Researcher: A methionine on the target, a DUF1858 domain-containing protein, sits surrounded by side chains of a 93-residue minibinder.

Target: MVTKDMLIADVLKLGNQEELAATLMGFGMHCLGCMLAHGETIEQAAQVHGLNPDEIVEALNKVIAK

Starting binder: SKEKRRILEEIIREMRSEKYRNRLLKFARKSGYSEEDVIEEHKILIRVYKRILLGEDAEDLLKEIKEKFKNSKIADFTEEDVKLLRIVLKILQ

In silico complex, binder last:
């Protein structure tokens, strides 16, 4: 289960990596293959991009539940 | 496609921004990495996105990156990070 305080890189290991990456990129988080994925949480990246982290977490958990 | 090209341009613009650079330096200090090494590897990644934007083959670039980062001092640029970068580039192509 994804929570907003998890690192992006750790979240991407929890399920189908291609689908999880596509989900994040659909919200506008495009630079998943860079160093900040190891240093920022979903919440931190969402804040920088002006996004609602709860919506992102909900979408990610739906992908994982598949 | 035009949409994928636009997204690539936005990634490059974001990565080159002062705000992104400051977050990257904060990451380096918090993690104990050399700021110089982090910036150098960041520049290599920007160059990759630029070369894809210019039409270079993603798989050829990924092989080059894998070799360059084989002995990376910045932790987690491992086989899994190359795999994730490949997935991102595949989505953009």

Modeller: Every structure and binding outcome here is computed, not measured. Each trial makes substitutions in the parent, the best binder so far.

Researcher: Binder Leu45 rests against target Cys34. Is Leu45 to Asn predicted to bind better, worse or the same?

Modeller: Far worse, with no reliable pose. A polar amide probably suits this hydrophobic setting poorly.

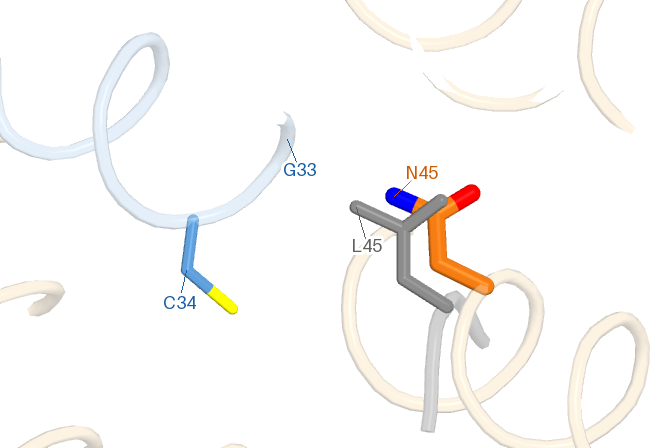
Leu45 to Asn, old side chain gray and new orange, with target Gly33 and Cys34 in blue. Here and below, any dashes link polar atoms that lie close in one sampled model; the text follows the consensus of the predictions, so the two can differ.

Researcher: Ile87 touches target Gln17 and Glu18; Ile91 touches target Ala21, Ala22 and Met25. Tighter or looser after Ile87 to Leu and Ile91 to Met?

Modeller: Much looser in prediction, and the pose is uncertain. Side-chain shape may matter along this target helix.

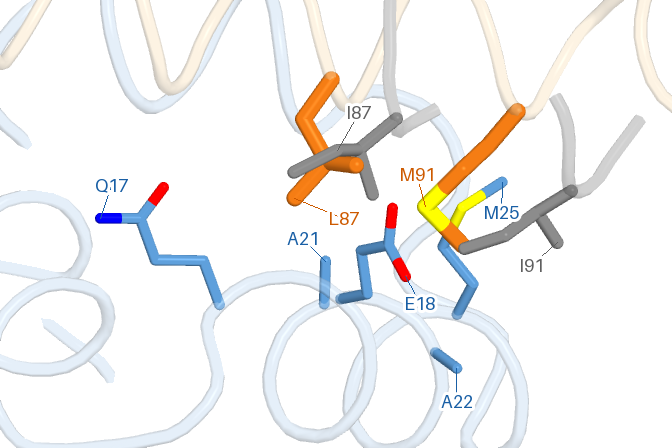
Ile87 to Leu and Ile91 to Met beside target Gln17, Glu18 and Met25.

Researcher: Arg23 salt-bridges target Glu40 and touches Leu36 and Val48; Lys83 grazes target Gln17. Do Arg23 to Asn and Lys83 to Ser change the predicted hold?

Modeller: Yes, it weakens greatly, leaving no dependable pose. Losing the charge pair may contribute.

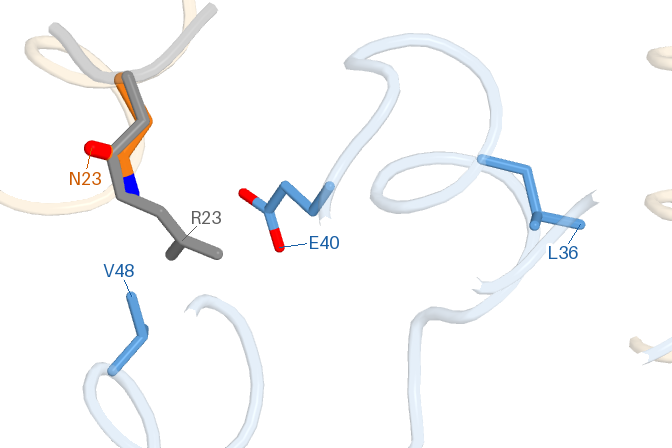
Arg23 to Asn near target Leu36, Glu40 and Val48.

Researcher: Ile7 contacts target His30. True or false: Ile7 to Arg, with the salt-bridging Arg23 to Met, costs predicted binding.

Modeller: True, heavily, and placement is uncertain. Either altered packing or the missing bridge could be responsible.

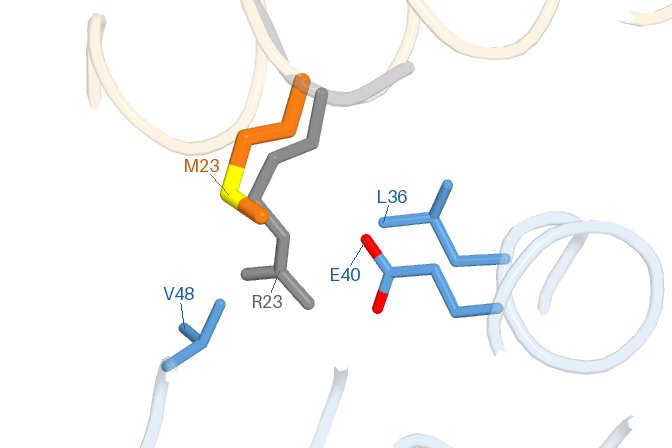
Arg23 to Met, laid onto the parent's pose, near target Leu36 and Glu40.

Researcher: Glu41 touches target Met35. How would you classify Glu41 to Leu plus Ile91 to Met, at the position facing target Met25?

Modeller: Neutral in prediction, so the parent stays. Leu41 still meets target Met35, while Met91 trades target Met25 for Glu18. Methionine seems tolerable here, casting suspicion on the earlier Ile87 to Leu.

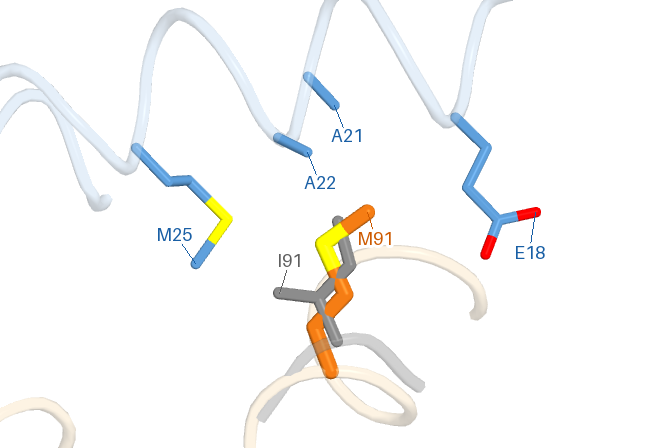
Ile91 to Met beside target Glu18, Ala21, Ala22 and Met25.

Researcher: Tyr20 leans on target Leu36, and Tyr49 brushes target Gly33. Is Tyr20 to Arg with Tyr49 to Glu better, worse or the same?

Modeller: Far worse by prediction, without a credible pose. Charges probably fit this largely nonpolar patch badly.

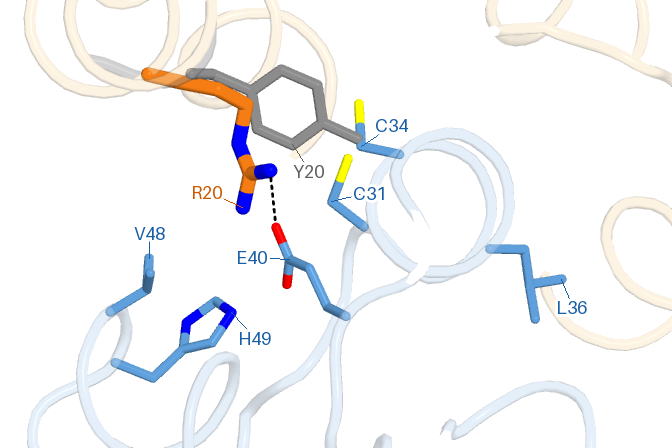
Tyr20 to Arg near target Cys31, Cys34 and Leu36.

Researcher: Arg23 pairs with target Glu40, His42 skims target Met35, and Leu92 contacts target Met25. Tighter or looser after Arg23 to Ile, His42 to Val and Leu92 to Arg?

Modeller: Much looser, as modelled, with no settled pose. Sacrificing both a salt bridge and a hydrophobic partner could explain it.

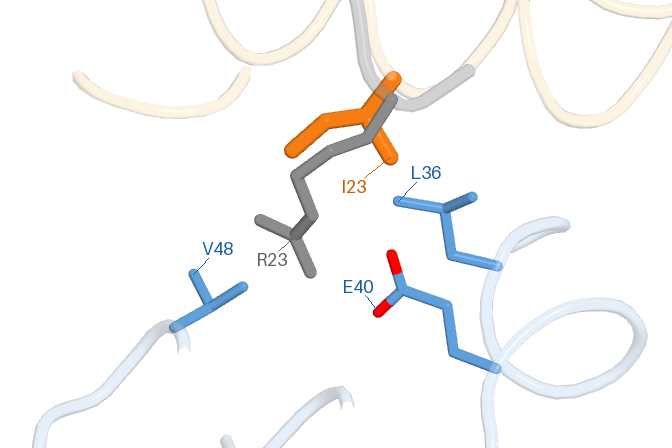
Arg23 to Ile, laid onto the parent's pose, near target Leu36 and Glu40.

Researcher: Val88 touches target Met25 and Leu32; binder Leu25 and Asp76 make no lasting contact. Do Leu25 to Pro, Asp76 to Glu and Val88 to Ile change the hold?

Modeller: Yes, it is predicted to hold better, and all three carry forward. Ile88 keeps the same partners, Pro25 and Glu76 remain disengaged, and binder Glu10 gains a hydrogen bond to target His30. Isoleucine's extra carbon may fill space better, though its effect is not isolated.

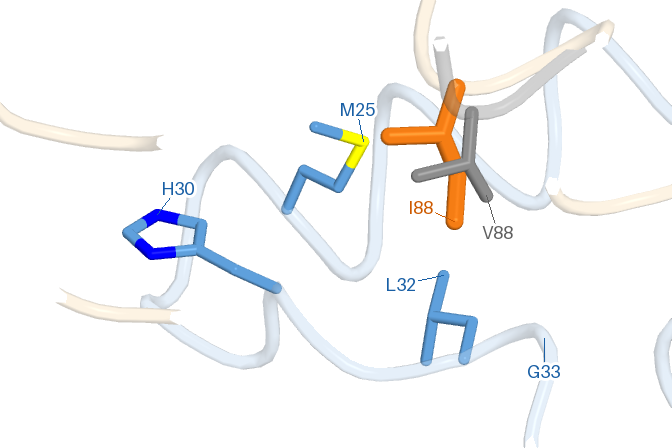
Val88 to Ile beside target Met25 and Leu32.

Researcher: Phe77 has no consistent target partner. True or false: Phe77 to Val costs binding.

Modeller: False; predicted binding improves, making this the parent. Val77 settles against target Met35 and His38, and binder Tyr20 gains a hydrogen bond to target Leu36's backbone. The compact side chain apparently fits where the ring does not.

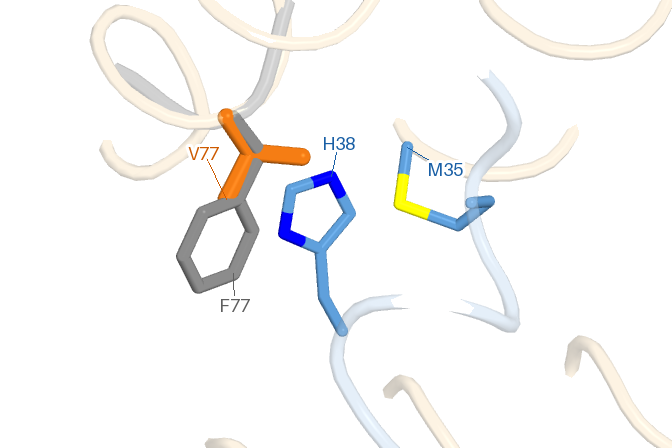
Phe77 to Val beside target Met35 and His38.

Researcher: Leu84 nestles among target Leu12, Gln17, Leu32 and Gly33. How would you classify Leu84 to Phe?

Modeller: Strongly affinity-reducing in prediction, with no trustworthy pose. The ring is probably too bulky.

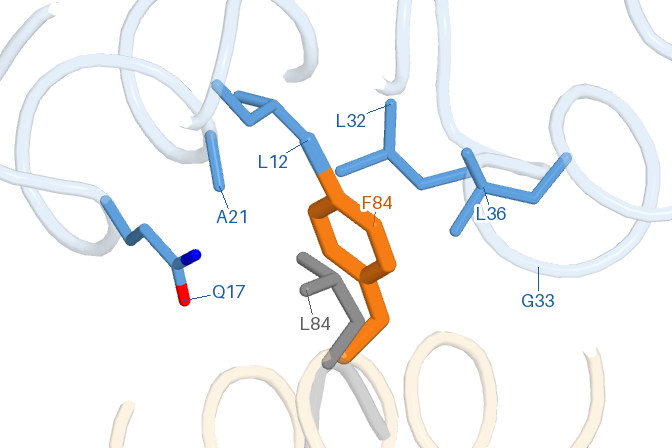
Leu84 to Phe among target Leu12, Gln17, Leu32 and Gly33.

Researcher: Tyr20 now touches target Cys31, Cys34 and Leu36; binder Ile87 and Ile88 cover target Gln17, Glu18, Met25 and Leu32. Better, worse or the same with Tyr20 to Gln, Ile87 to Leu and Ile88 to Met?

Modeller: Predicted binding is far worse, and the pose unresolved. Aromatic and beta-branched shapes may both be missed.

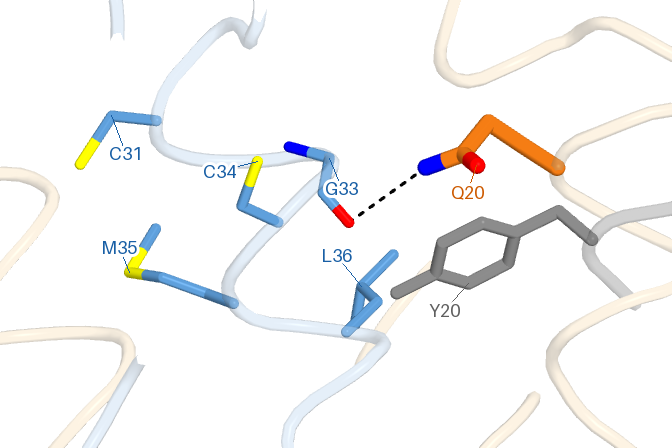
Tyr20 to Gln near target Cys31, Cys34 and Leu36.

Researcher: Ile7 meets target His30, and Leu85 just reaches target Gly33. Tighter or looser after Ile7 to Leu and Leu85 to Phe?

Modeller: Much looser in prediction, with no clear placement. Phenylalanine might crowd the target loop, but the contacts don't establish a cause.

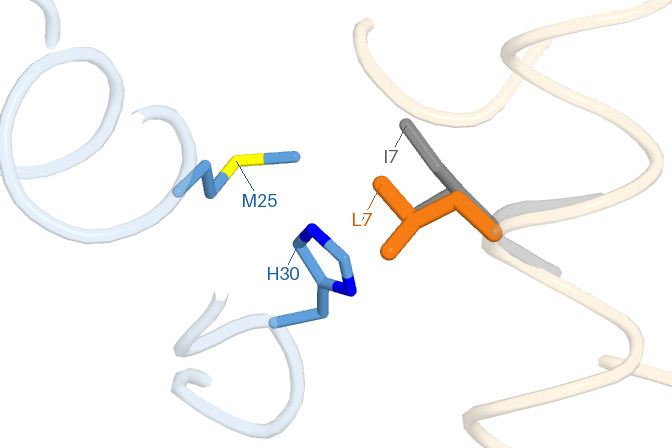
Ile7 to Leu, laid onto the parent's pose, near target Met25 and His30.

Researcher: Val77 touches target Met35 and His38, Lys83 hydrogen-bonds to target Gln17, and Ile88 contacts target Met25 and Leu32. Do Val77 to Lys, Lys83 to Thr and Ile88 to Leu change the hold?

Modeller: Yes, the predicted hold drops sharply and the binder shifts. Lys77 disengages, Thr83 only grazes target Gln17, and Leu88 loses target Leu32. Together these probably unseat the binder's last helix.

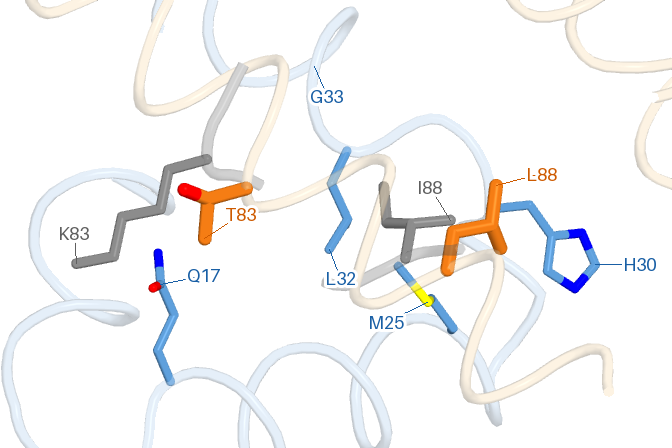
Ile88 to Leu and Lys83 to Thr near target Gln17, Met25 and Leu32.

Researcher: Asp81 lies against target Gly33 and Cys34, hydrogen-bonding to the latter's backbone and target His38. Leu84 fills the hollow by target Leu12. True or false: Asp81 to Thr with Leu84 to Val costs binding.

Modeller: False; it gains predicted binding and becomes the parent. Thr81 drops the backbone bond but keeps the one to target His38, while Val84 retains target Leu12, Leu32 and Gly33. Binder Tyr49 now hydrogen-bonds to target Gly33's backbone. The pair may seat that loop more snugly.

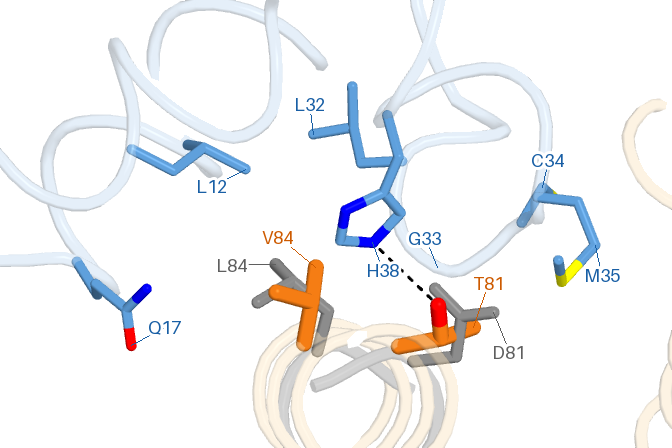
Asp81 to Thr and Leu84 to Val beside target Leu12, Leu32, Cys34 and His38.

Researcher: Arg23 pairs with target Glu40, and Thr81 with target His38. How would you classify Arg23 to Trp plus Thr81 to Glu?

Modeller: Strongly affinity-reducing, as computed, with no convincing pose. Both replacements are larger and may disrupt those polar pairings.

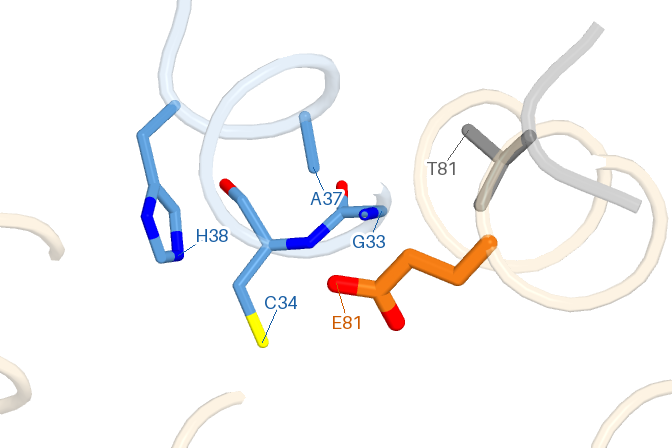
Thr81 to Glu near target Gly33, Cys34 and His38.

Researcher: Glu80 touches target Lys13 and His38 and hydrogen-bonds to target Gln17. Better, worse or the same with Glu80 to Asp, the bridging Arg23 to Lys, and Val77 to Gly beside target Met35?

Modeller: Far worse in prediction. Lys23 keeps the bridge and Asp80 forms one with target Lys13, but Gly77 loses contact and the bond to target Gln17 disappears. Charge pairs seemingly cannot replace close fit.

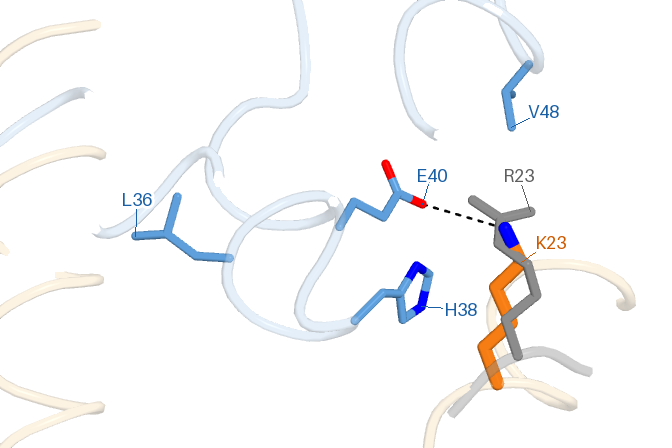
Arg23 to Lys near target Leu36, His38 and Glu40.

Researcher: Lys19 grazes target Val48, Tyr20 touches target Cys31 and bonds to Leu36's backbone, and binder Glu79 lacks a steady partner. Tighter or looser after Lys19 to Phe, Tyr20 to Ile and Glu79 to Lys?

Modeller: Looser, as modelled. Phe19 rests on target Val48 and Lys79 stays free, but Ile20 only touches target Leu36, without the hydrogen bond. Losing tyrosine's contacts plausibly outweighs the new packing.

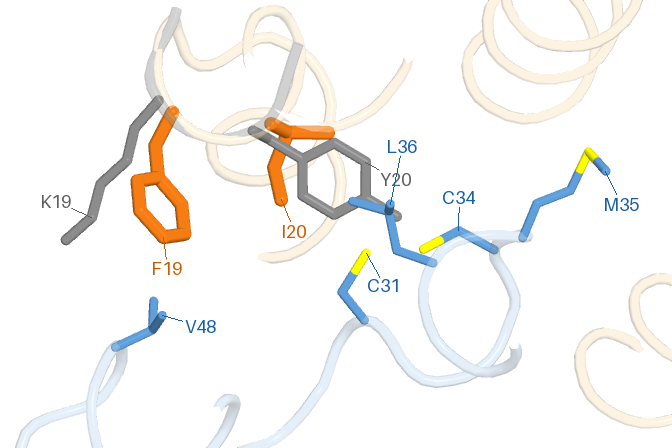
Tyr20 to Ile and Lys19 to Phe near target Cys31, Leu36 and Val48.

Researcher: Glu80 meets target Lys13, Gln17 and His38; Leu85 brushes target Gly33. Do Glu80 to Arg and Leu85 to Gly change the hold?

Modeller: Yes, the predicted hold is far weaker and the pose uncertain. Arginine may repel target Lys13, and glycine may destabilize the binder's helix.

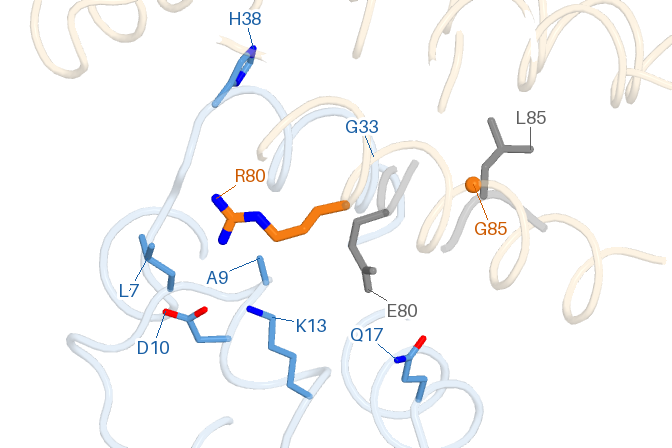
Glu80 to Arg and Leu85 to Gly near target Lys13, Gln17, Gly33 and His38.

Researcher: Which design is best overall?

Modeller: The one carrying Leu25 to Pro, Asp76 to Glu, Phe77 to Val, Asp81 to Thr, Leu84 to Val and Val88 to Ile. It has a confidently modelled interface and far better predicted binding than the start.

Final binder: SKEKRRILEEIIREMRSEKYRNRLPKFARKSGYSEEDVIEEHKILIRVYKRILLGEDAEDLLKEIKEKFKNSKIAEVTEETVKVLRIILKILQ

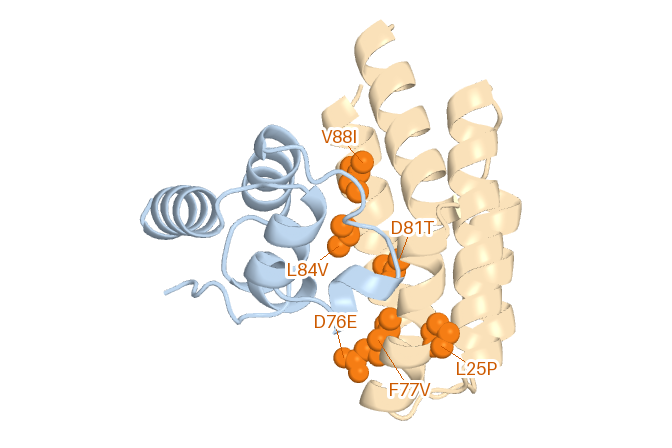
The final complex, target pale blue and binder pale orange, with substituted side chains as orange spheres.

Researcher: What does this target want from a binder?

Modeller: The predictions favor compact, beta-branched side chains along the binder's last helix: Val77 against target Met35 and His38, Thr81 bonding to that histidine, Val84 by target Leu12 and Leu32, Ile87 by target Gln17, and Ile88 on target Met25. Only Val77's gain is isolated.

Elsewhere they favor hydrophobic Leu45 by target Met35, Tyr20 bonding to target Leu36's backbone, positive Arg23 opposite target Glu40, and acidic Glu80 near target Lys13 and Gln17, though most of that evidence comes from combined substitutions. They disfavor a polar amide at binder position 45 and aromatic bulk at 77 or 84 and, less certainly, glycine in the last helix or leucine replacing its isoleucines.